Fitting a helical minibinder to a kinase association domain

A surface built from strands poses a mixed chemical problem. Its greasy side chains are best shielded from water, yet among them lie polar side chains and backbone groups that need hydrogen-bond partners once that water is gone. Here the surface belongs to a calcium/calmodulin-dependent protein kinase II association-domain protein from Chytriomycetaceae, and the binder is a 65-residue minibinder. Every structure and outcome described is computed, with no binding measurement behind it.

The target sequence is: MSPQPAQKKQKTDTDTMNAEQQTVLNANKNLLEAAVSGDWATYASLVSPELTCFEAEAGCHLVKGLDFHNDNPVNPVVTFLSVDKTAALVAYCHSEISETRIWTRSSSTSNDWKNVHFQRGSGKL

The starting binder sequence is: MLLDNSKEELLFVLEILARQLKFMYEQYEDLINSGADPEKIKEYKENIEFMEEIYDRILEEYESA

Predicted starting complex, target first:
């Protein structure tokens, strides 16, 4: 019965994640931290040049630099989209916002995860 | 096939994706009705189709779990 209380640095899902899931979750965390801190060099290094995004409040168009001050995701789910684990989806909610991000890497053993798509919407609709 | 996610986790992802797709379908209709640029409408539909493929992939995993 030890569900850790959800906090901005919650590690409960990390305790149950395998190492491969953790690599893409770490890339997702690094991207979110870079966006919050304005480290655009790091952000760009984690994003595909062909990134597409959708946000409910921005009218469903590509918005670079839209500044949502999100705390760390709570209870993220990582699921692989291919058998060789070169494509992954990260899904999470925080407060009243939901987000999905799709990541790809060049091989099943590389760490060159790139964000190729994200969508942000309401977590309560 | 993959044993990395529980059925509950996959259902959570599917619920989010379904809500996102519903929003995208509504915005697509609004773009058409407002007379938006045909290339923007086409690009939006391609993104819907991409997200539908993702949904179907997760659904397959859910049904296999």
């Amino acid at each position: 019965m030890s569900p850790q209380p959800a906090q901005k640095k919650q590690k409960t899902d990390t305790d149950t994640m395998n190492a491969e899931q953790q690599t893409v979750l770490n890339a997702n965390k690094n991207l979110l931290e870079a966006a919050v801190s304005g480290d655009w060099a790091t952000y760009a290094s984690l994003v595909s040049p062909e990134l597409t995004c959708f946000e409910a409040e921005a009218g469903c168009h590509l918005v670079k630099g839209l500044d949502f001050h999100n705390d760390n995701p709570v209870n993220p789910v990582v699921t692989f989209l291919s058998v060789d684990k070169t494509a992954a989806l990260v899904a999470y909610c925080h407060s009243e916002i939901s987000e999905t991000r799709i990541w790809t890497r060049s091989s099943s053993t590389s760490n060159d995860w790139k964000n190729v798509h994200f969508q942000r919407g309401s977590g309560k609709l | 096939m993959l044993l990395d996610n529980s059925k509950e986790e996959l259902l959570f992802v599917l619920e989010i994706l379904a809500r996102q797709l519903k929003f995208m379908y509504e915005q697509y209709e609004d773009l058409i009705n407002s007379g938006a640029d045909p290339e923007k409408i086409k690009e939006y539909k391609e993104n819907i189709e991409f997200m539908e493929e993702i949904y179907d992939r997760i659904l397959e995993e859910y049904e296999s779990a």

The binder meets the target with an N-terminal loop and two helices. Each candidate mutates the baseline, meaning the best binder so far, and is judged against it.

What is your verdict on Arg19 to Ile with Phe50 to Ile: a help, a hindrance, or neither? A large predicted hindrance, with no reliable bound structure. In the baseline, Arg19 in the first helix rests on target Leu125, and Phe50 in the second covers target Ile102 and His117. Isoleucine may be a poor substitute for that broad ring, but either mutation could be responsible. Neither is kept.

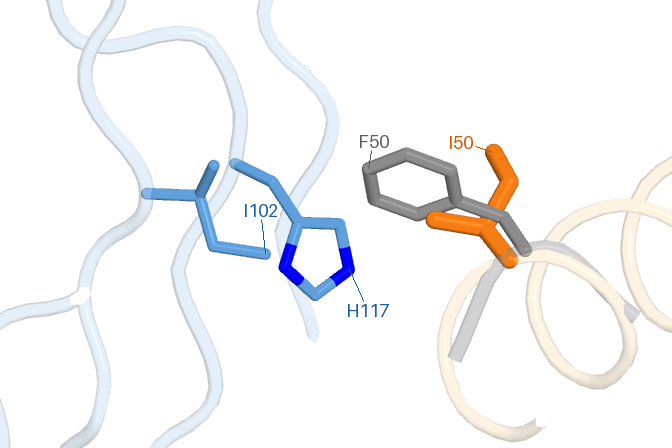
Phe50 to Ile, laid onto the earlier pose, with the old side chain gray, the new one orange, and target Ile102 and His117 blue. Dashes in these pictures mark polar contacts in a single prediction; the text counts only contacts that most of the models share.

Is Asn47 to Ser bad news for binding? It is predicted to be neither good nor bad. Both side chains reach from the second helix to target Phe54, so the smaller one seems sufficient. A hydrogen bond from the backbone of binder Gln20 to target Gln119 disappears without evident cost. The baseline retains Asn47.

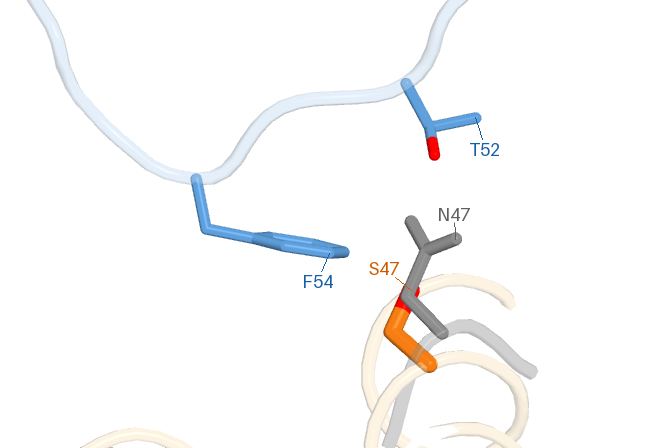
Asn47 to Ser, beside target Thr52 and Phe54.

Where would you sort Phe23 to Tyr: stronger binder, weaker binder, or no change? Stronger, by prediction, and it becomes the baseline. Phenylalanine in the first helix lies against target Ala56, whereas tyrosine only grazes target Glu55 and Arg120, and binder Gln20 loses its backbone hydrogen bond to target Gln119. A hydroxyl may suit these polar surroundings, but the contacts do not explain the gain.

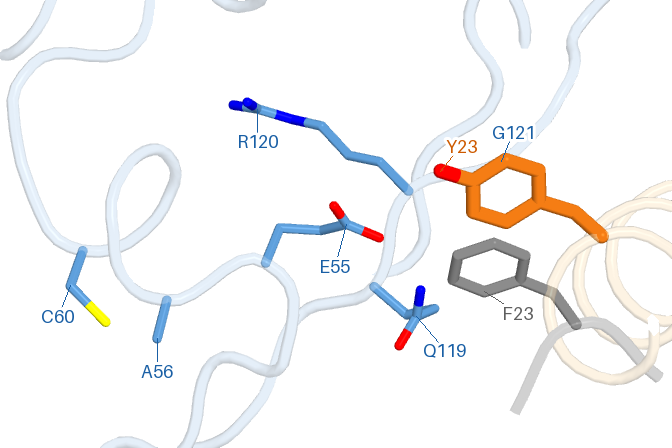
Phe23 to Tyr, near target Glu55, Ala56, Gln119 and Arg120.

How would you rate Asp4 to Thr? Harmful to predicted binding, so Asp4 stays. This loop aspartate forms a salt bridge with target Lys85 and hydrogen-bonds to target Asn18 and, through its backbone, to target Gln21. Threonine merely brushes Gln21. Lacking a negative charge, it cannot replace the salt bridge, which probably loosens the loop's hold.

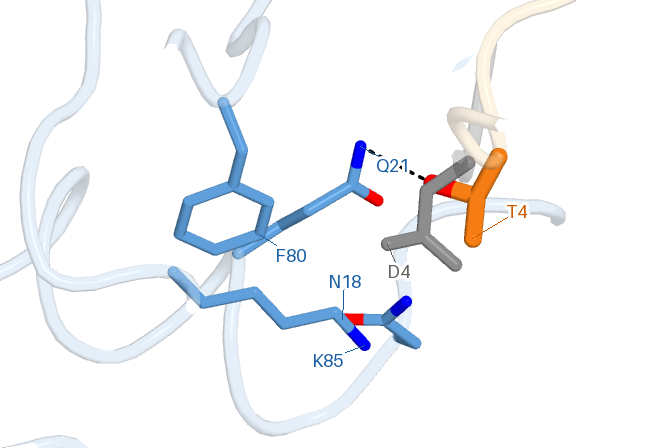
Asp4 to Thr, with target Asn18, Gln21, Phe80 and Lys85.

Assume Asp4 to Ala and Asn5 to Glu arrive together. Is binding predicted to drop? Yes, steeply, and no convincing complex emerges. Alanine removes the charged group at position 4. Next door, binder Asn5 had nestled against target Thr79, hydrogen-bonding to it and to the backbone of target Val78, and glutamate is longer and charged. Both changes may contribute, and both are discarded.

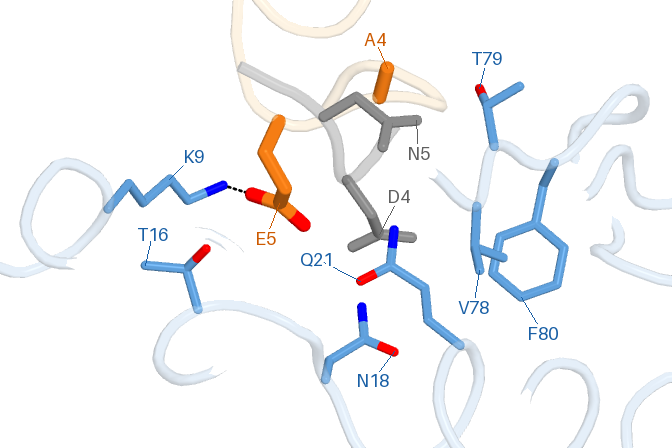
Asp4 to Ala and Asn5 to Glu, near target Asn18, Gln21, Val78 and Thr79.

Would Phe50 to Val disrupt binding? Yes, the predicted disruption is severe, leaving the binder without a dependable placement. This time position 50 changes alone. A short, branched side chain probably cannot span target Ile102 and His117 as the ring does, which could also account for the earlier isoleucine candidate. Phe50 remains.

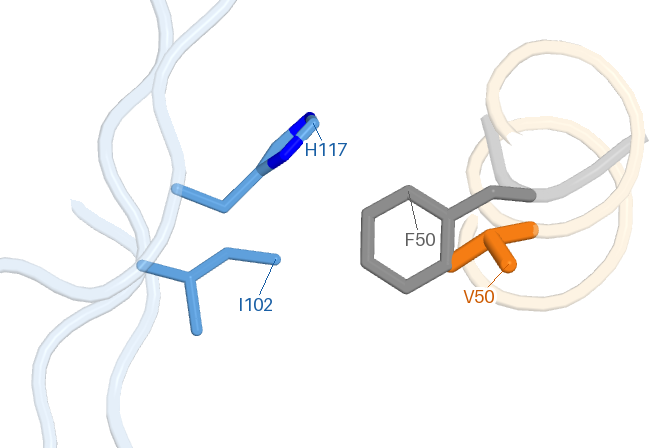
Phe50 to Val, facing target Ile102 and His117.

Is Asn5 to Asp a help, a hindrance, or neither? A major hindrance in the prediction, with no trustworthy bound arrangement, so it is dropped. Aspartate has nearly the shape of asparagine, but trades a hydrogen-bond donor for a negative charge. The likely lesson is that the site formed by target Thr79 and the Val78 backbone needs the amide's chemistry as well as its shape.

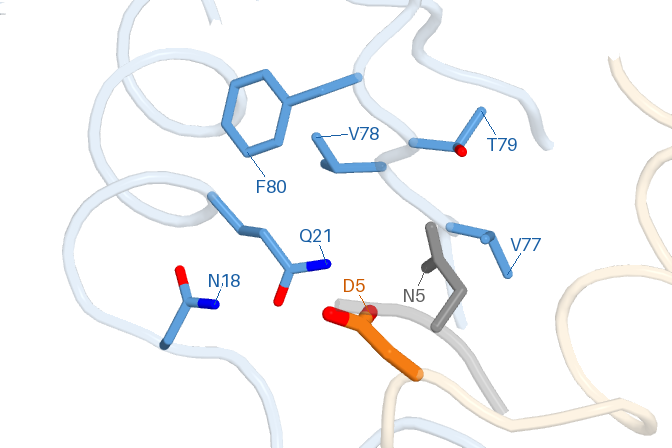
Asn5 to Asp, laid onto the earlier pose near target Val77, Val78, Thr79 and Phe80.

Would Asn5 to Met with Leu10 to Gln be bad news? Yes, very bad news for predicted binding, and no credible complex forms. Methionine cannot reproduce the hydrogen bonds of Asn5, while Leu10, in the binder's first helix, had only skimmed target Thr79. Suspicion falls on position 5, although Gln10 is not cleared. The baseline stands.

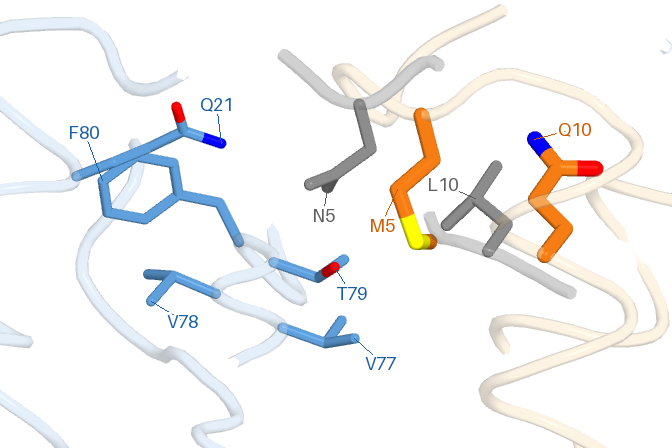
Asn5 to Met and Leu10 to Gln, with target Val77, Val78 and Thr79.

Which bin takes Glu61 to Gln: stronger, weaker, or unchanged? Stronger in the model, and it is carried forward. Glutamate, late in the second helix, has no lasting target contact, but glutamine hydrogen-bonds to the backbone of target Phe80, plausibly because its amide supplies a donor. The binder's loop also adjusts: Leu2 settles against target Phe80, Ser82 and Lys85, while Asn5 releases target Thr79 and keeps its bond to target Val78.

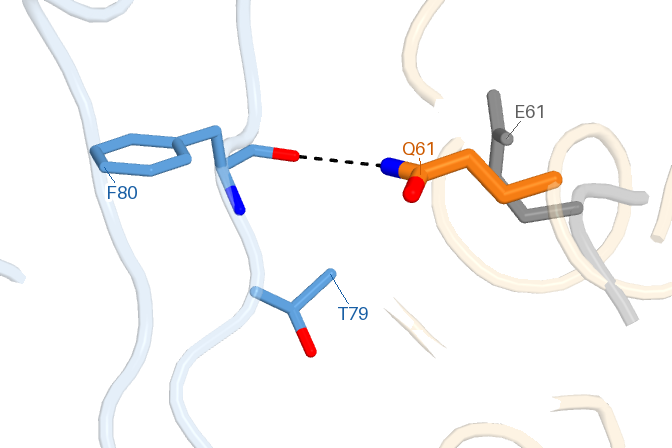
Glu61 to Gln, beside target Thr79 and Phe80.

What rating would you give Arg19 to Ala with Met51 to Tyr? Beneficial, as computed, and both join the baseline. Position 19 makes only glancing contact before and after. In the second helix, Met51 had leaned on target His117, whereas tyrosine also reaches target Ile102 and Gln119 and hydrogen-bonds to target Thr100. Binder Val13 gains contact with target Ala91, and binder Gln20 bonds to target Ser98, though binder Arg57 loses its packing against target Leu81. A ring with a polar tip seems suited to this mixed patch, but neither mutation is tested alone.

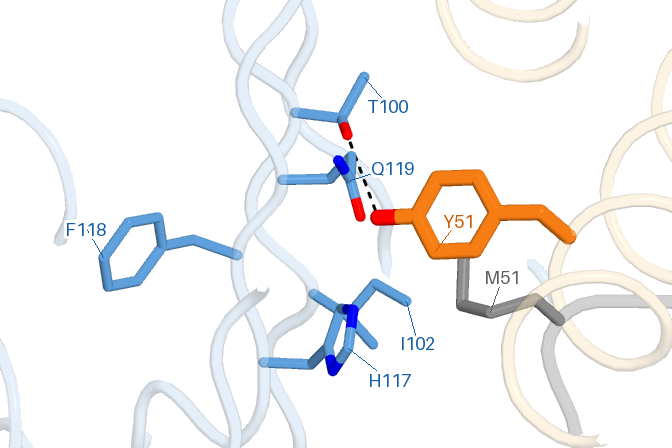
Met51 to Tyr, among target Thr100, Ile102, His117 and Gln119.

Suppose Glu15 to Arg and Tyr44 to Val are introduced. Should binding fall? No, it is predicted to rise, and both are kept. Position 15 in the first helix still meets target Leu125, and position 44 in the second still meets target Phe54. Elsewhere, binder Tyr23 gains a hydrogen bond to the backbone of target Ala56, and binder Tyr51 gains one to target His117, while binder Gln20 stops pressing on target Gln119. The pair may help indirectly by letting the helices seat differently.

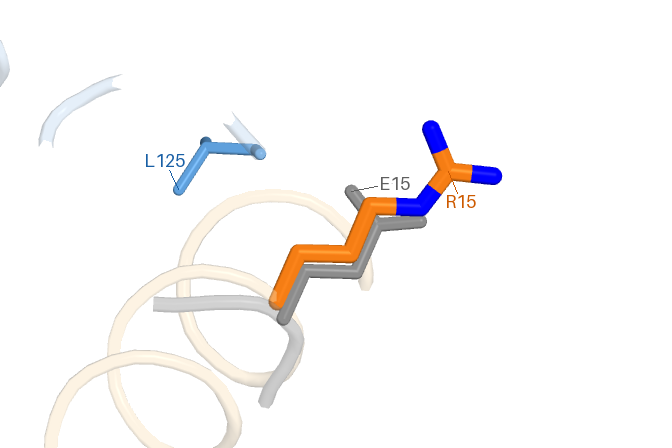
Glu15 to Arg, next to target Leu125.

Does Arg57 to Ile disturb binding? Yes, modelled binding weakens, and Arg57 is retained. Arginine reaches from the second helix to hydrogen-bond with the backbone of target Leu81, while isoleucine offers that residue only nonpolar contact. Binder Val13 and Leu17 also lose touch with target Ala91 and Leu89, respectively. The added packing apparently does not repay these losses.

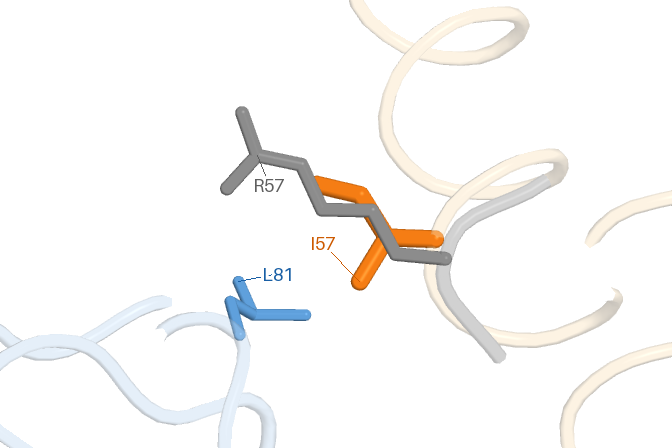
Arg57 to Ile, next to target Leu81.

How do you judge Leu2 to Ile with Leu3 to Ile: help, hindrance, or neither? A predicted hindrance, so both leucines stay. Binder Leu2 lies against target Phe80, Ser82, Val83 and Lys85, and isoleucine holds none of these contacts. Position 3 has no stable partner either way. Branching nearer the backbone may spoil the loop's fit, consistent with binder Asp4 also slipping off target Phe80.

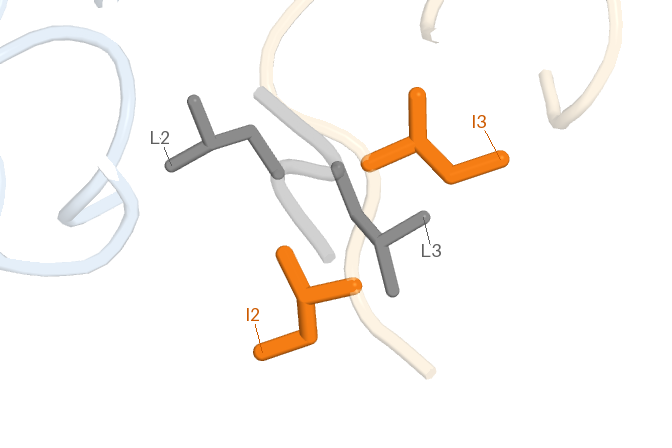
Leu2 to Ile and Leu3 to Ile, with the old binder laid onto the new pose and no target residue close enough to draw.

Is Met1 to Phe with Phe12 to Met unwelcome news? Yes, predicted binding is far weaker, and the pair is rejected. Position 1 gives up only a faint touch on target Val83. Phe12 in the first helix, however, covers target Val77, Tyr92, Cys93 and Leu125, while methionine scarcely reaches Leu125. Losing that aromatic cover is the likelier cause, and new contacts along the second helix do not compensate.

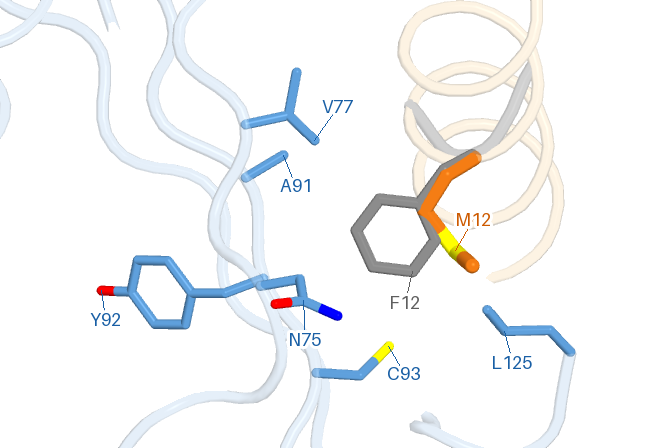
Phe12 to Met, with target Val77, Tyr92, Cys93 and Leu125.

Does Glu53 to Ala belong under stronger, weaker, or no change? Much weaker, by prediction, so Glu53 stays. Neither side chain at this second-helix position steadily touches the target. Binder Leu2 loses target Phe80 and Lys85, and binder Val13 loses target Ala91, which hints at an indirect effect, but the contacts leave so large a drop unexplained.

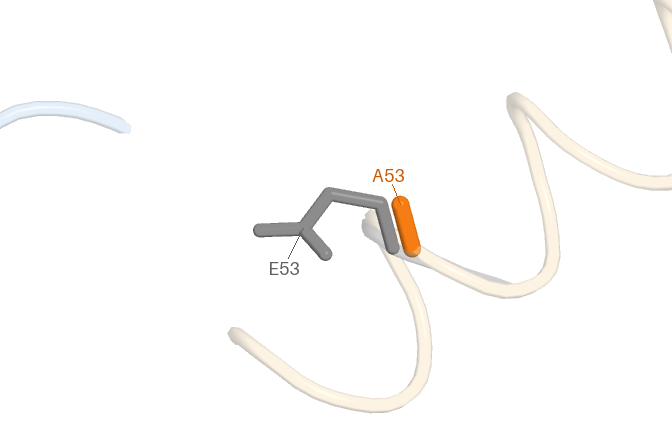
Glu53 to Ala, with no target residue near enough to draw.

How does Leu17 to Ala with Phe50 to Trp rate? Harmful, according to the prediction, and neither is adopted. Tryptophan preserves the contacts with target Ile102 and His117, but alanine in the first helix no longer reaches target Leu89. Binder Phe12 and Ile16 shed some packing too. A large ring at position 50 seems able to sustain the complex, and the cost could come from its extra bulk, the missing leucine, or both.

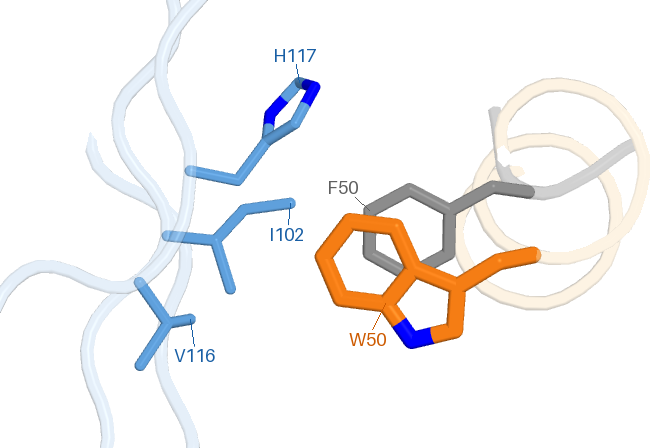
Phe50 to Trp, with target Ile102, Val116 and His117.

Given Asn5 to His and Val13 to Ala, is binding expected to drop? Yes, sharply, with no well-defined complex predicted, so the baseline is unchanged. Histidine can donate a hydrogen bond, but its ring may not meet the backbone of target Val78 as asparagine does. Alanine also trims a first-helix side chain that had rested on target Val77 and Ala91. Their effects cannot be separated here.

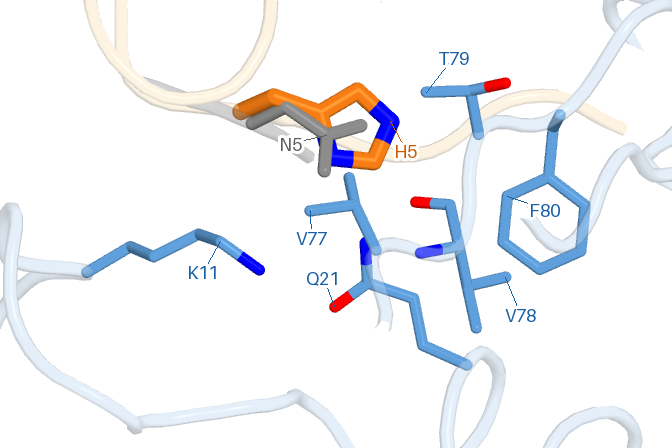
Asn5 to His, laid onto the earlier pose near target Val77, Val78, Thr79 and Phe80.

The best design overall carries Glu15 to Arg, Arg19 to Ala, Phe23 to Tyr, Tyr44 to Val, Met51 to Tyr and Glu61 to Gln. It is predicted to bind far better than the starting binder, and its interface is modelled with confidence.

Its sequence is: MLLDNSKEELLFVLRILAAQLKYMYEQYEDLINSGADPEKIKEVKENIEFYEEIYDRILEQYESA

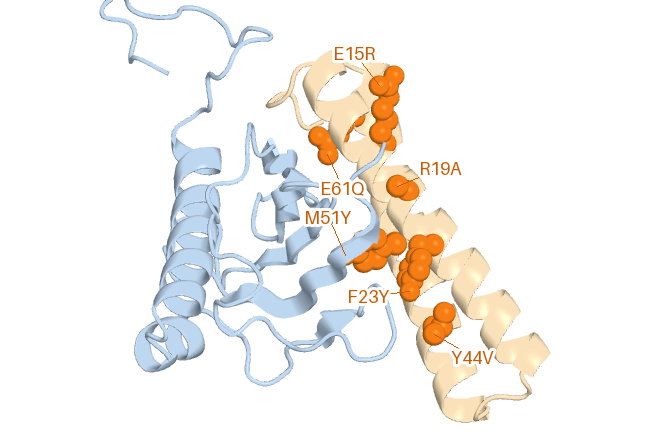
The whole final complex, with the target pale blue, the binder pale orange, and side chains that differ from the start as orange spheres.

For this target, the predictions favor aromatic cover over the strands: binder Phe12 on target Val77, Tyr92 and Cys93, and binder Phe50 on target Ile102 and His117. The binder's nonpolar Leu2, Val13, Ile16 and Leu17 extend the packing. Tyrosine is favored at position 23 and, in company with Ala19, at position 51, where it combines packing with hydrogen bonds. Arg15 and Val44 are likewise favored as a pair.

They also favor precisely placed polar groups. Binder Asp4 supplies a negative charge for target Lys85, binder Gln20 bonds to target Ser98 and Thr100, and binder Asn5, Arg57 and Gln61 offer donors to the target backbone at Val78, Leu81 and Phe80, respectively. The predictions argue against replacing Asn5, shrinking the phenylalanines at positions 12 and 50, putting isoleucines in place of the loop leucines, or trading the hydrogen bond of Arg57 for nonpolar contact. They also favor keeping Glu53, even though it has no steady partner on the target.